Editing a minibinder against chemotaxis protein CheX

The target is chemotaxis protein CheX from a Magnetococcales bacterium.

Target sequence: MIDSLLAALSEAVIEIAQTMLFIEIAVGPSRVQGELQNADVSAVVGYGGGLNGGLRLGGSLEVALRLAGALVGEPRIAWDQELEDAFGEMANMIAGGVQSRVEATLGPITLTPPMVIQGKNHQITGQQPSSRLCQDFEIDGVVFFCEIYFTLPA

Starting binder: RRIMSFVMTASKESTEIQKKYKKRLKKAKTLEEQKEIIKEHVEEAAKFLEENNIKGNYLMVDYDDEGYAKAKPGNATGEELKKEAEKLLSQ

Folding the sequences together gives this model.
Amino acid sequence: MIDSLLAALSEAVIEIAQTMLFIEIAVGPSRVQGELQNADVSAVVGYGGGLNGGLRLGGSLEVALRLAGALVGEPRIAWDQELEDAFGEMANMIAGGVQSRVEATLGPITLTPPMVIQGKNHQITGQQPSSRLCQDFEIDGVVFFCEIYFTLPA
Amino acid sequence: RRIMSFVMTASKESTEIQKKYKKRLKKAKTLEEQKEIIKEHVEEAAKFLEENNIKGNYLMVDYDDEGYAKAKPGNATGEELKKEAEKLLSQ
């Protein structure tokens, strides 16, 4: 399951970057059960049903500005509500891309709307027993990441 | 210090609850106002979860005076959500 989720995640991000953002990205290292990554901006989409947990799109303010700016169609230098909504929509599209790639195996999956936060170098702390994976990406040499965290059935 | 809460499901109703309390929270000027708003948000969200016999995906966020944050995600029943919120509100 881990390898198939990592593959689904990478494929979804590449597709969204190409088709919705019109940018070139590079796929970086992946981690399973690694340390939780700090970020300046995170968008979280919850999963339910066949996959229980969530997806987190995260990175520095610099990379979040680049990604959200690309989605809205112009470079931006200041974070605002429009960019917050765009970053959330990017996470939603990625989460849907993962969903569509794994539903045949895992059964029907529901998504929540995105939950977006901004805070300097913020931590995600919910350390309950869960599986997690992270895939790094780069846009113009600047790193962003996607994490999936999920619980296995008892 | 500033605090935020999110409680989401796939339902549009949970989205409208979240939007209502996010608006109020943006206008809050004191931590005491923020705590009261989050308490009300959690009570309404928990009721929705209980009425529909479902769990919600939550994110509890705590910002310090310098803008650094800690965020705690989770999945909860209405009762579990109230307990989780008490941890945030008791600080």

Every structure and every effect on binding here is a computed prediction, not a measurement.

1. Per the model, p.Phe6Asn with p.Asn57Leu probably impairs recognition severely. In the binder's first strand, Phe6 covers target Met115 and Ile117, while Asn6 reaches only Met115. In the second strand, Leu57 gains target Val44 and Met115 but gives up Gly46, Thr112 and a hydrogen bond to the Gly53 backbone. Either edit could be responsible, and the starting design remains the incumbent.

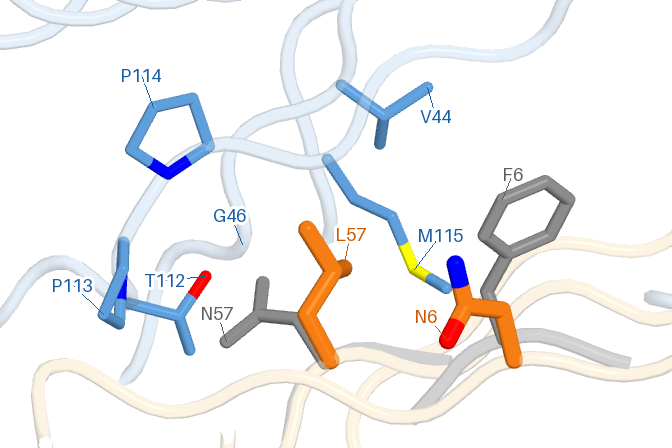
Edits p.Phe6Asn and p.Asn57Leu near target Val44, Gly46, Thr112 and Met115, with the old binder overlaid on the new pose, old side chains gray, new ones orange and target residues blue. These views use one predicted model apiece and draw its polar contacts as dashes; the description keeps to bonds found in a majority of the models.

2. Engineered into the incumbent, p.Tyr58Thr is predicted to loosen binding greatly. Tyr58 only grazes target Gln128, and Thr58 only grazes Met115. Elsewhere, binder Phe6 loses target Met115 and Ile117, while binder Thr9 and Thr15 meet target Pro113. That rearrangement suggests the tyrosine helps hold the binding face in position. It stays.

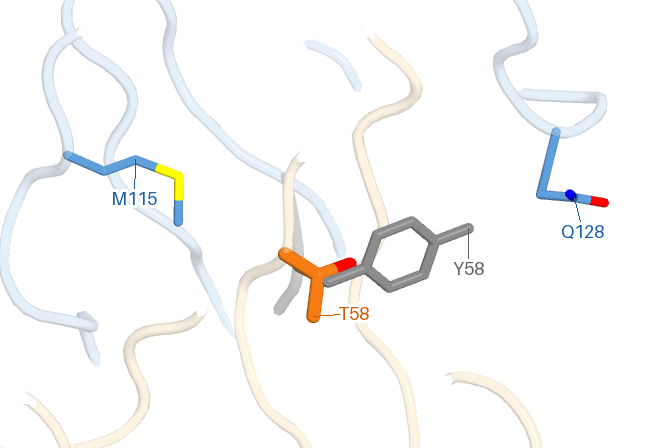
Edit p.Tyr58Thr with target Met115 and Gln128.

3. The p.Ala69Glu variant is set against the incumbent, and its computed binding is far inferior. Ala69, in the third strand, forms a backbone hydrogen bond with target Gln123. With glutamate, the model cannot place the binder reliably, so there are no new contacts to read. A longer, charged side chain may not fit where the strands meet. Ala69 is retained.

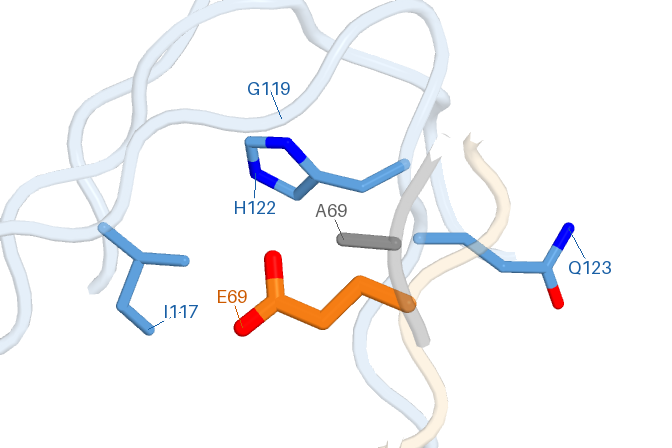
Edit p.Ala69Glu with target Ile117, Gly119, His122 and Gln123.

4. Predicted affinity for p.Lys70Glu with p.Ala71Ser goes down. Position 70 merely brushes target Gln123 and Thr125 either way. Ser71 keeps the backbone pairing with both, trading an additional hydrogen bond to Thr125 for one to the Gln123 backbone. These small shifts don't explain the decline or separate charge reversal from added polarity. Neither edit is kept.

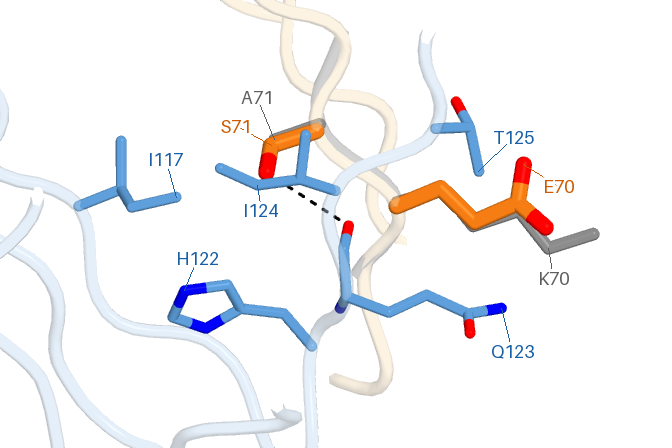
Edits p.Lys70Glu and p.Ala71Ser with target Gln123, Ile124 and Thr125.

5. Versus the incumbent, the p.Ala71Asp variant is expected to be much the weaker binder. Ala71 pairs through its backbone with target Gln123 and Thr125, whereas the aspartate variant yields no trustworthy complex. Burying a carboxylate beside the target's hydrophobic Ile124 would plausibly be costly. Alanine stays.

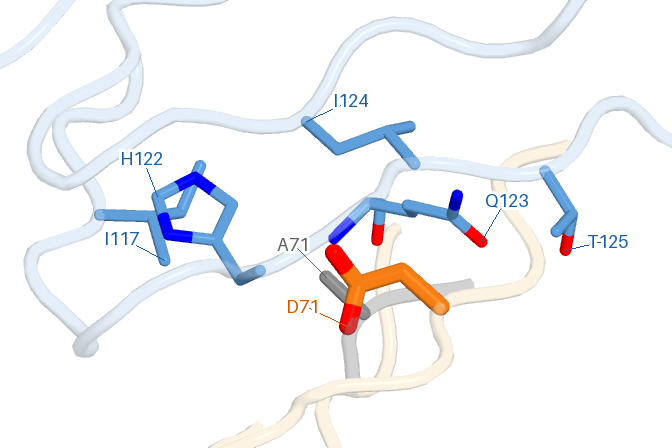
Edit p.Ala71Asp with target Ile117, Gln123, Ile124 and Thr125.

6. Per the model, p.Met8Gln probably enhances recognition. Both side chains lie against target Thr112, Pro113 and Met115, so the contacts don't explain the gain. Glutamine offers similar reach with a polar tip, which may suit a partly exposed site. This variant becomes the incumbent.

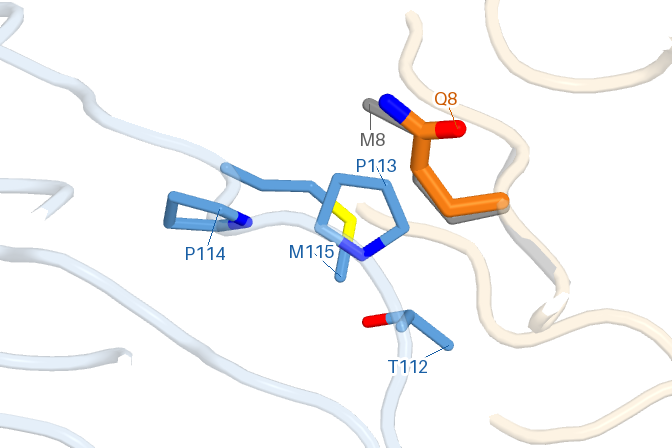
Edit p.Met8Gln with target Thr112, Pro113 and Met115.

7. Engineered into the incumbent, p.Ala10Asn with p.Pro73Met is predicted to tighten binding. Loop residue Asn10 rests on target Thr110, which alanine hardly reached. In the incumbent, Pro73 contacts only target Ile124. Met73 adds Val44 and Tyr149, plus backbone hydrogen bonds with Thr125 and Gln127. Proline lacks a backbone NH, so replacing it plausibly extends the strand pairing, although neither edit is tested alone. Both carry forward.

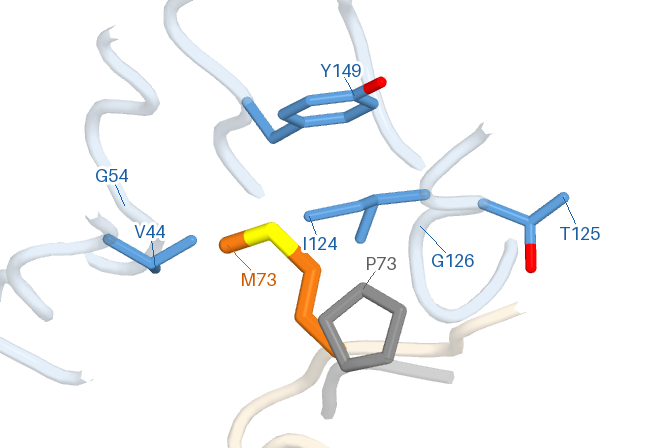
Edit p.Pro73Met with target Val44, Ile124, Thr125 and Tyr149.

8. The p.Phe6Tyr variant is set against the incumbent, and its modelled binding is about the same. The ring still covers target Met115 and Ile117, and tyrosine adds a hydrogen bond to the Val116 backbone. A hydroxyl must shed water to make such a bond, which may cancel the benefit. Phe6 remains.

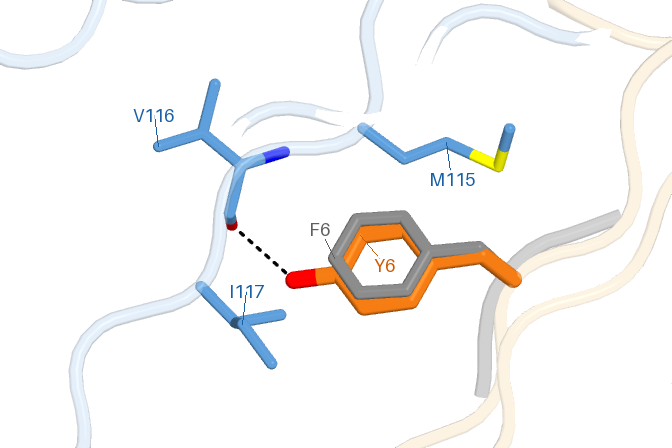
Edit p.Phe6Tyr with target Met115, Val116 and Ile117.

9. Predicted affinity for p.Thr15Ile with p.Asn57Phe goes up. In the first helix, Ile15 settles against target Pro113, which threonine only skimmed. Phe57 gives up asparagine's contact with target Thr112 and hydrogen bond to Gly53, but spreads over Val44, Gly46, Gly53, Gly54 and Met115. Glycines leave a flat surface that should suit a ring. Binder Asn75 now bonds to the target's Gly53 backbone instead. The credit can't be divided, and both edits join the incumbent.

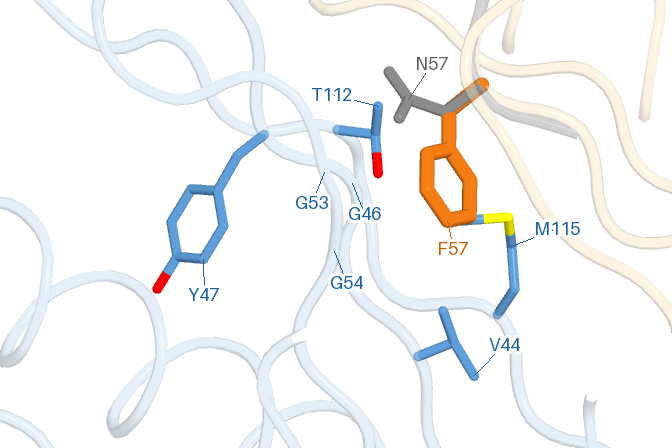
Edit p.Asn57Phe with target Val44, Gly46, Gly53, Gly54 and Met115.

10. Versus the incumbent, the p.Ile15Leu variant is predicted to be an equally good binder. Leucine sits on target Pro113 just as isoleucine does, suggesting that this hydrophobic contact is insensitive to where the side chain branches. Ile15 stays.

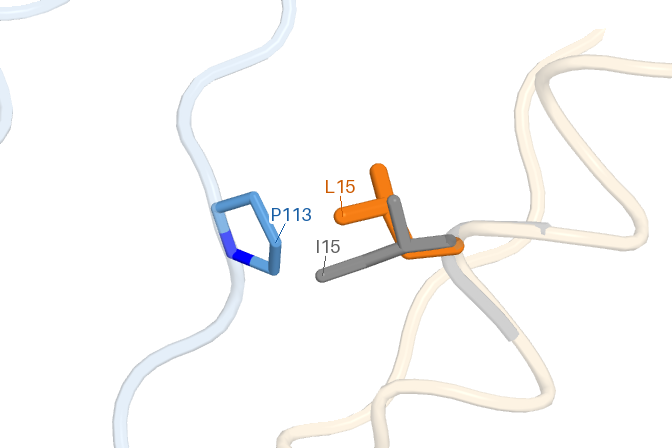
Edit p.Ile15Leu with target Pro113.

11. Per the model, p.Asn10Gln with p.Leu59Trp probably impairs recognition badly. Gln10 moves from target Thr110 to Leu111, bonding to its backbone. Leu59, in the second strand, contacts target Val44, Met115 and Ile124, while Trp59 reaches Met115 and Ile117. Binder Phe6 loses target Ile117, and binder Gln8 loses Thr112 and Met115. The bulky indole may displace its neighbours, though Gln10 could contribute. Both edits are dropped.

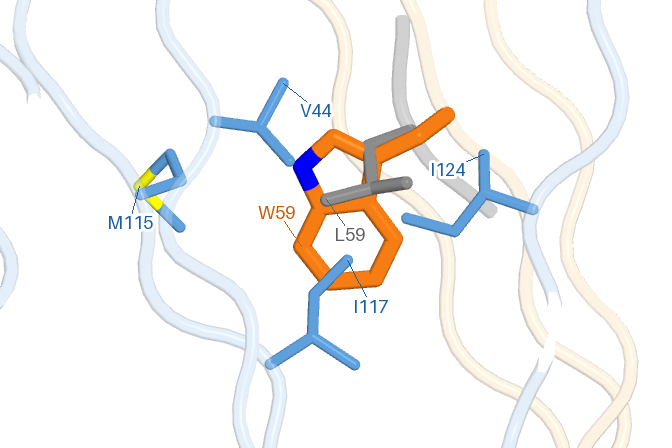
Edit p.Leu59Trp with target Val44, Met115, Ile117 and Ile124.

12. Engineered into the incumbent, p.Phe6Asn with p.Ala71Lys is expected to loosen binding sharply. Asn6 again misses target Ile117. Lys71 lies along target Ile117, His122 and Ile124 and keeps the backbone pairing with Thr125, but loses it with Gln123. Reduced ring coverage and a long, charged chain crowding the strand pairing are both plausible causes. The incumbent stands.

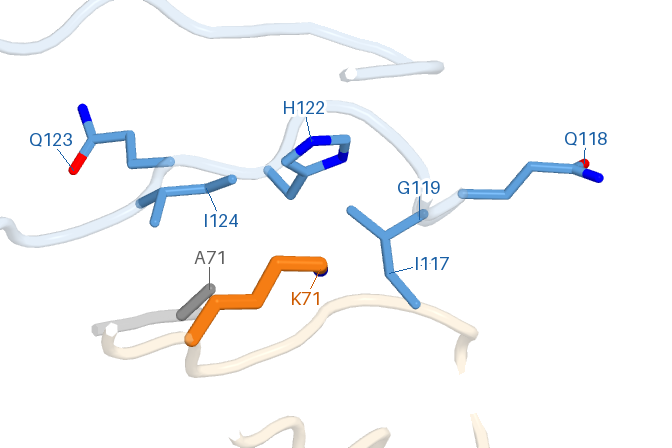
Edit p.Ala71Lys with target Ile117, His122, Gln123 and Ile124.

13. The variant carrying p.Phe6Ile and p.Gly74Tyr is set against the incumbent, and its computed binding is far inferior. Ile6 is hydrophobic, yet it too contacts target Met115 without reaching Ile117. Tyr74 leans on target Gln127, which glycine scarcely touched, while binder Phe57 loses target Gly53 and binder Leu59 loses Ile124. Removing glycine may also strain the third strand, so the blame is uncertain. Neither edit survives.

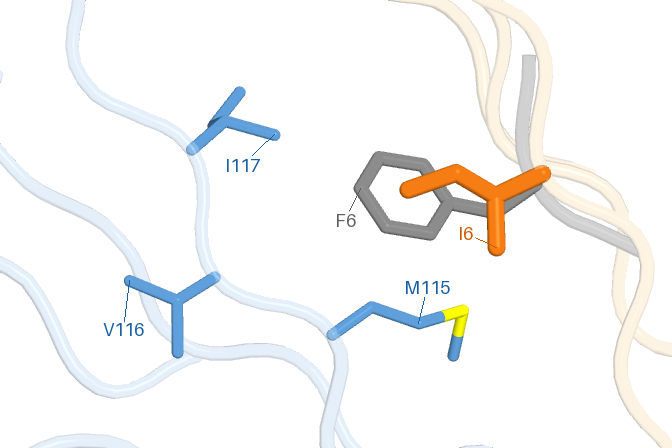
Edit p.Phe6Ile with target Met115, Val116 and Ile117.

14. Predicted affinity for p.Phe6Ala with p.Leu59Ile goes down. Ala6 retains target Met115 but not Ile117. Ile59 keeps target Val44 and Met115 and exchanges Ile124 for Ile117. Even with Ile117 contacted from this new direction, the pair apparently cannot replace the original packing, and it is discarded.

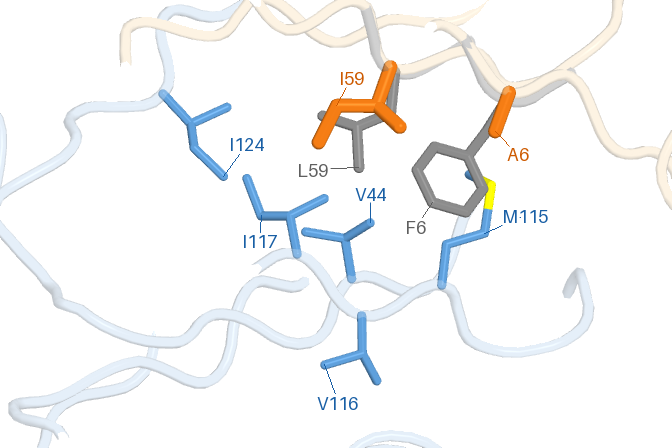
Edits p.Phe6Ala and p.Leu59Ile with target Val44, Met115, Ile117 and Ile124.

15. Versus the incumbent, the p.Ile37Val variant is modelled as an equally good binder. Neither residue at this site in the second helix makes lasting contact with the target, so trimming one carbon presumably leaves the interface undisturbed. Ile37 remains.

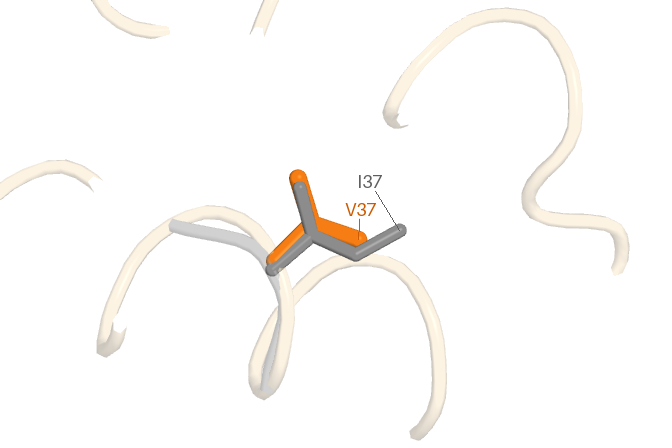
Edit p.Ile37Val, with no target residue close enough to draw.

16. Per the model, p.Leu59Ile alone probably leaves recognition intact. It again swaps target Ile124 for Ile117 while holding Val44 and Met115, and binder Tyr58 and Lys72 pick up target Gln127. Since this edit is neutral by itself, the decline in step 14 most likely comes from removing the Phe6 ring. Leu59 stays.

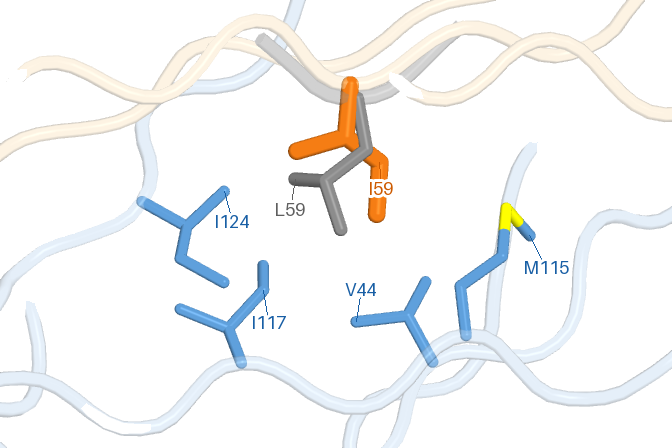
Edit p.Leu59Ile with target Val44, Met115, Ile117 and Ile124.

The best design overall is the one from step 9, carrying p.Met8Gln, p.Ala10Asn, p.Thr15Ile, p.Asn57Phe and p.Pro73Met. It is predicted to bind far better than the start, with a confidently modelled interface.

Final binder: RRIMSFVQTNSKESIEIQKKYKKRLKKAKTLEEQKEIIKEHVEEAAKFLEENNIKGFYLMVDYDDEGYAKAKMGNATGEELKKEAEKLLSQ

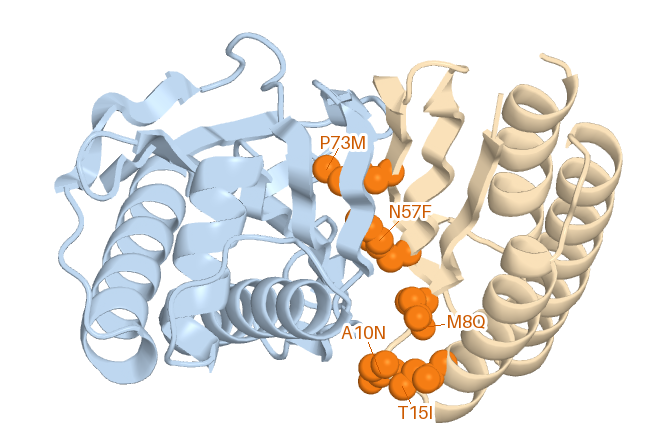
The whole final complex, with the target pale blue, the binder pale orange and side chains that differ from the start as orange spheres.

For this target, the predictions favor a binder strand that pairs with the target's backbone at Lys120, Gln123, Thr125 and Gln127. That means small alanines at binder positions 69 and 71, and a residue such as methionine at 73 that offers a backbone NH while packing on target Ile124 and Tyr149.

Alongside that strand, they favor hydrophobic cover for target Val44, Met115, Ile117 and Ile124, with phenylalanine or tyrosine at binder position 6 and leucine or isoleucine at 59. Phenylalanine at 57 fits over the target's glycines. Around target Thr110 to Pro113, the preferred binder residues are glutamine at 8, asparagine at 10, and isoleucine or leucine at 15. Support for positions 10, 57 and 73 comes from paired edits.

The predictions argue against acidic residues at binder positions 69 and 71, replacing Tyr58 with threonine, and losing the ring at 6. Serine or lysine at 71, glutamate at 70, glutamine at 10, leucine at 57, tryptophan at 59 and tyrosine at 74 appear only in unfavorable pairs, so each is suspect but unproven.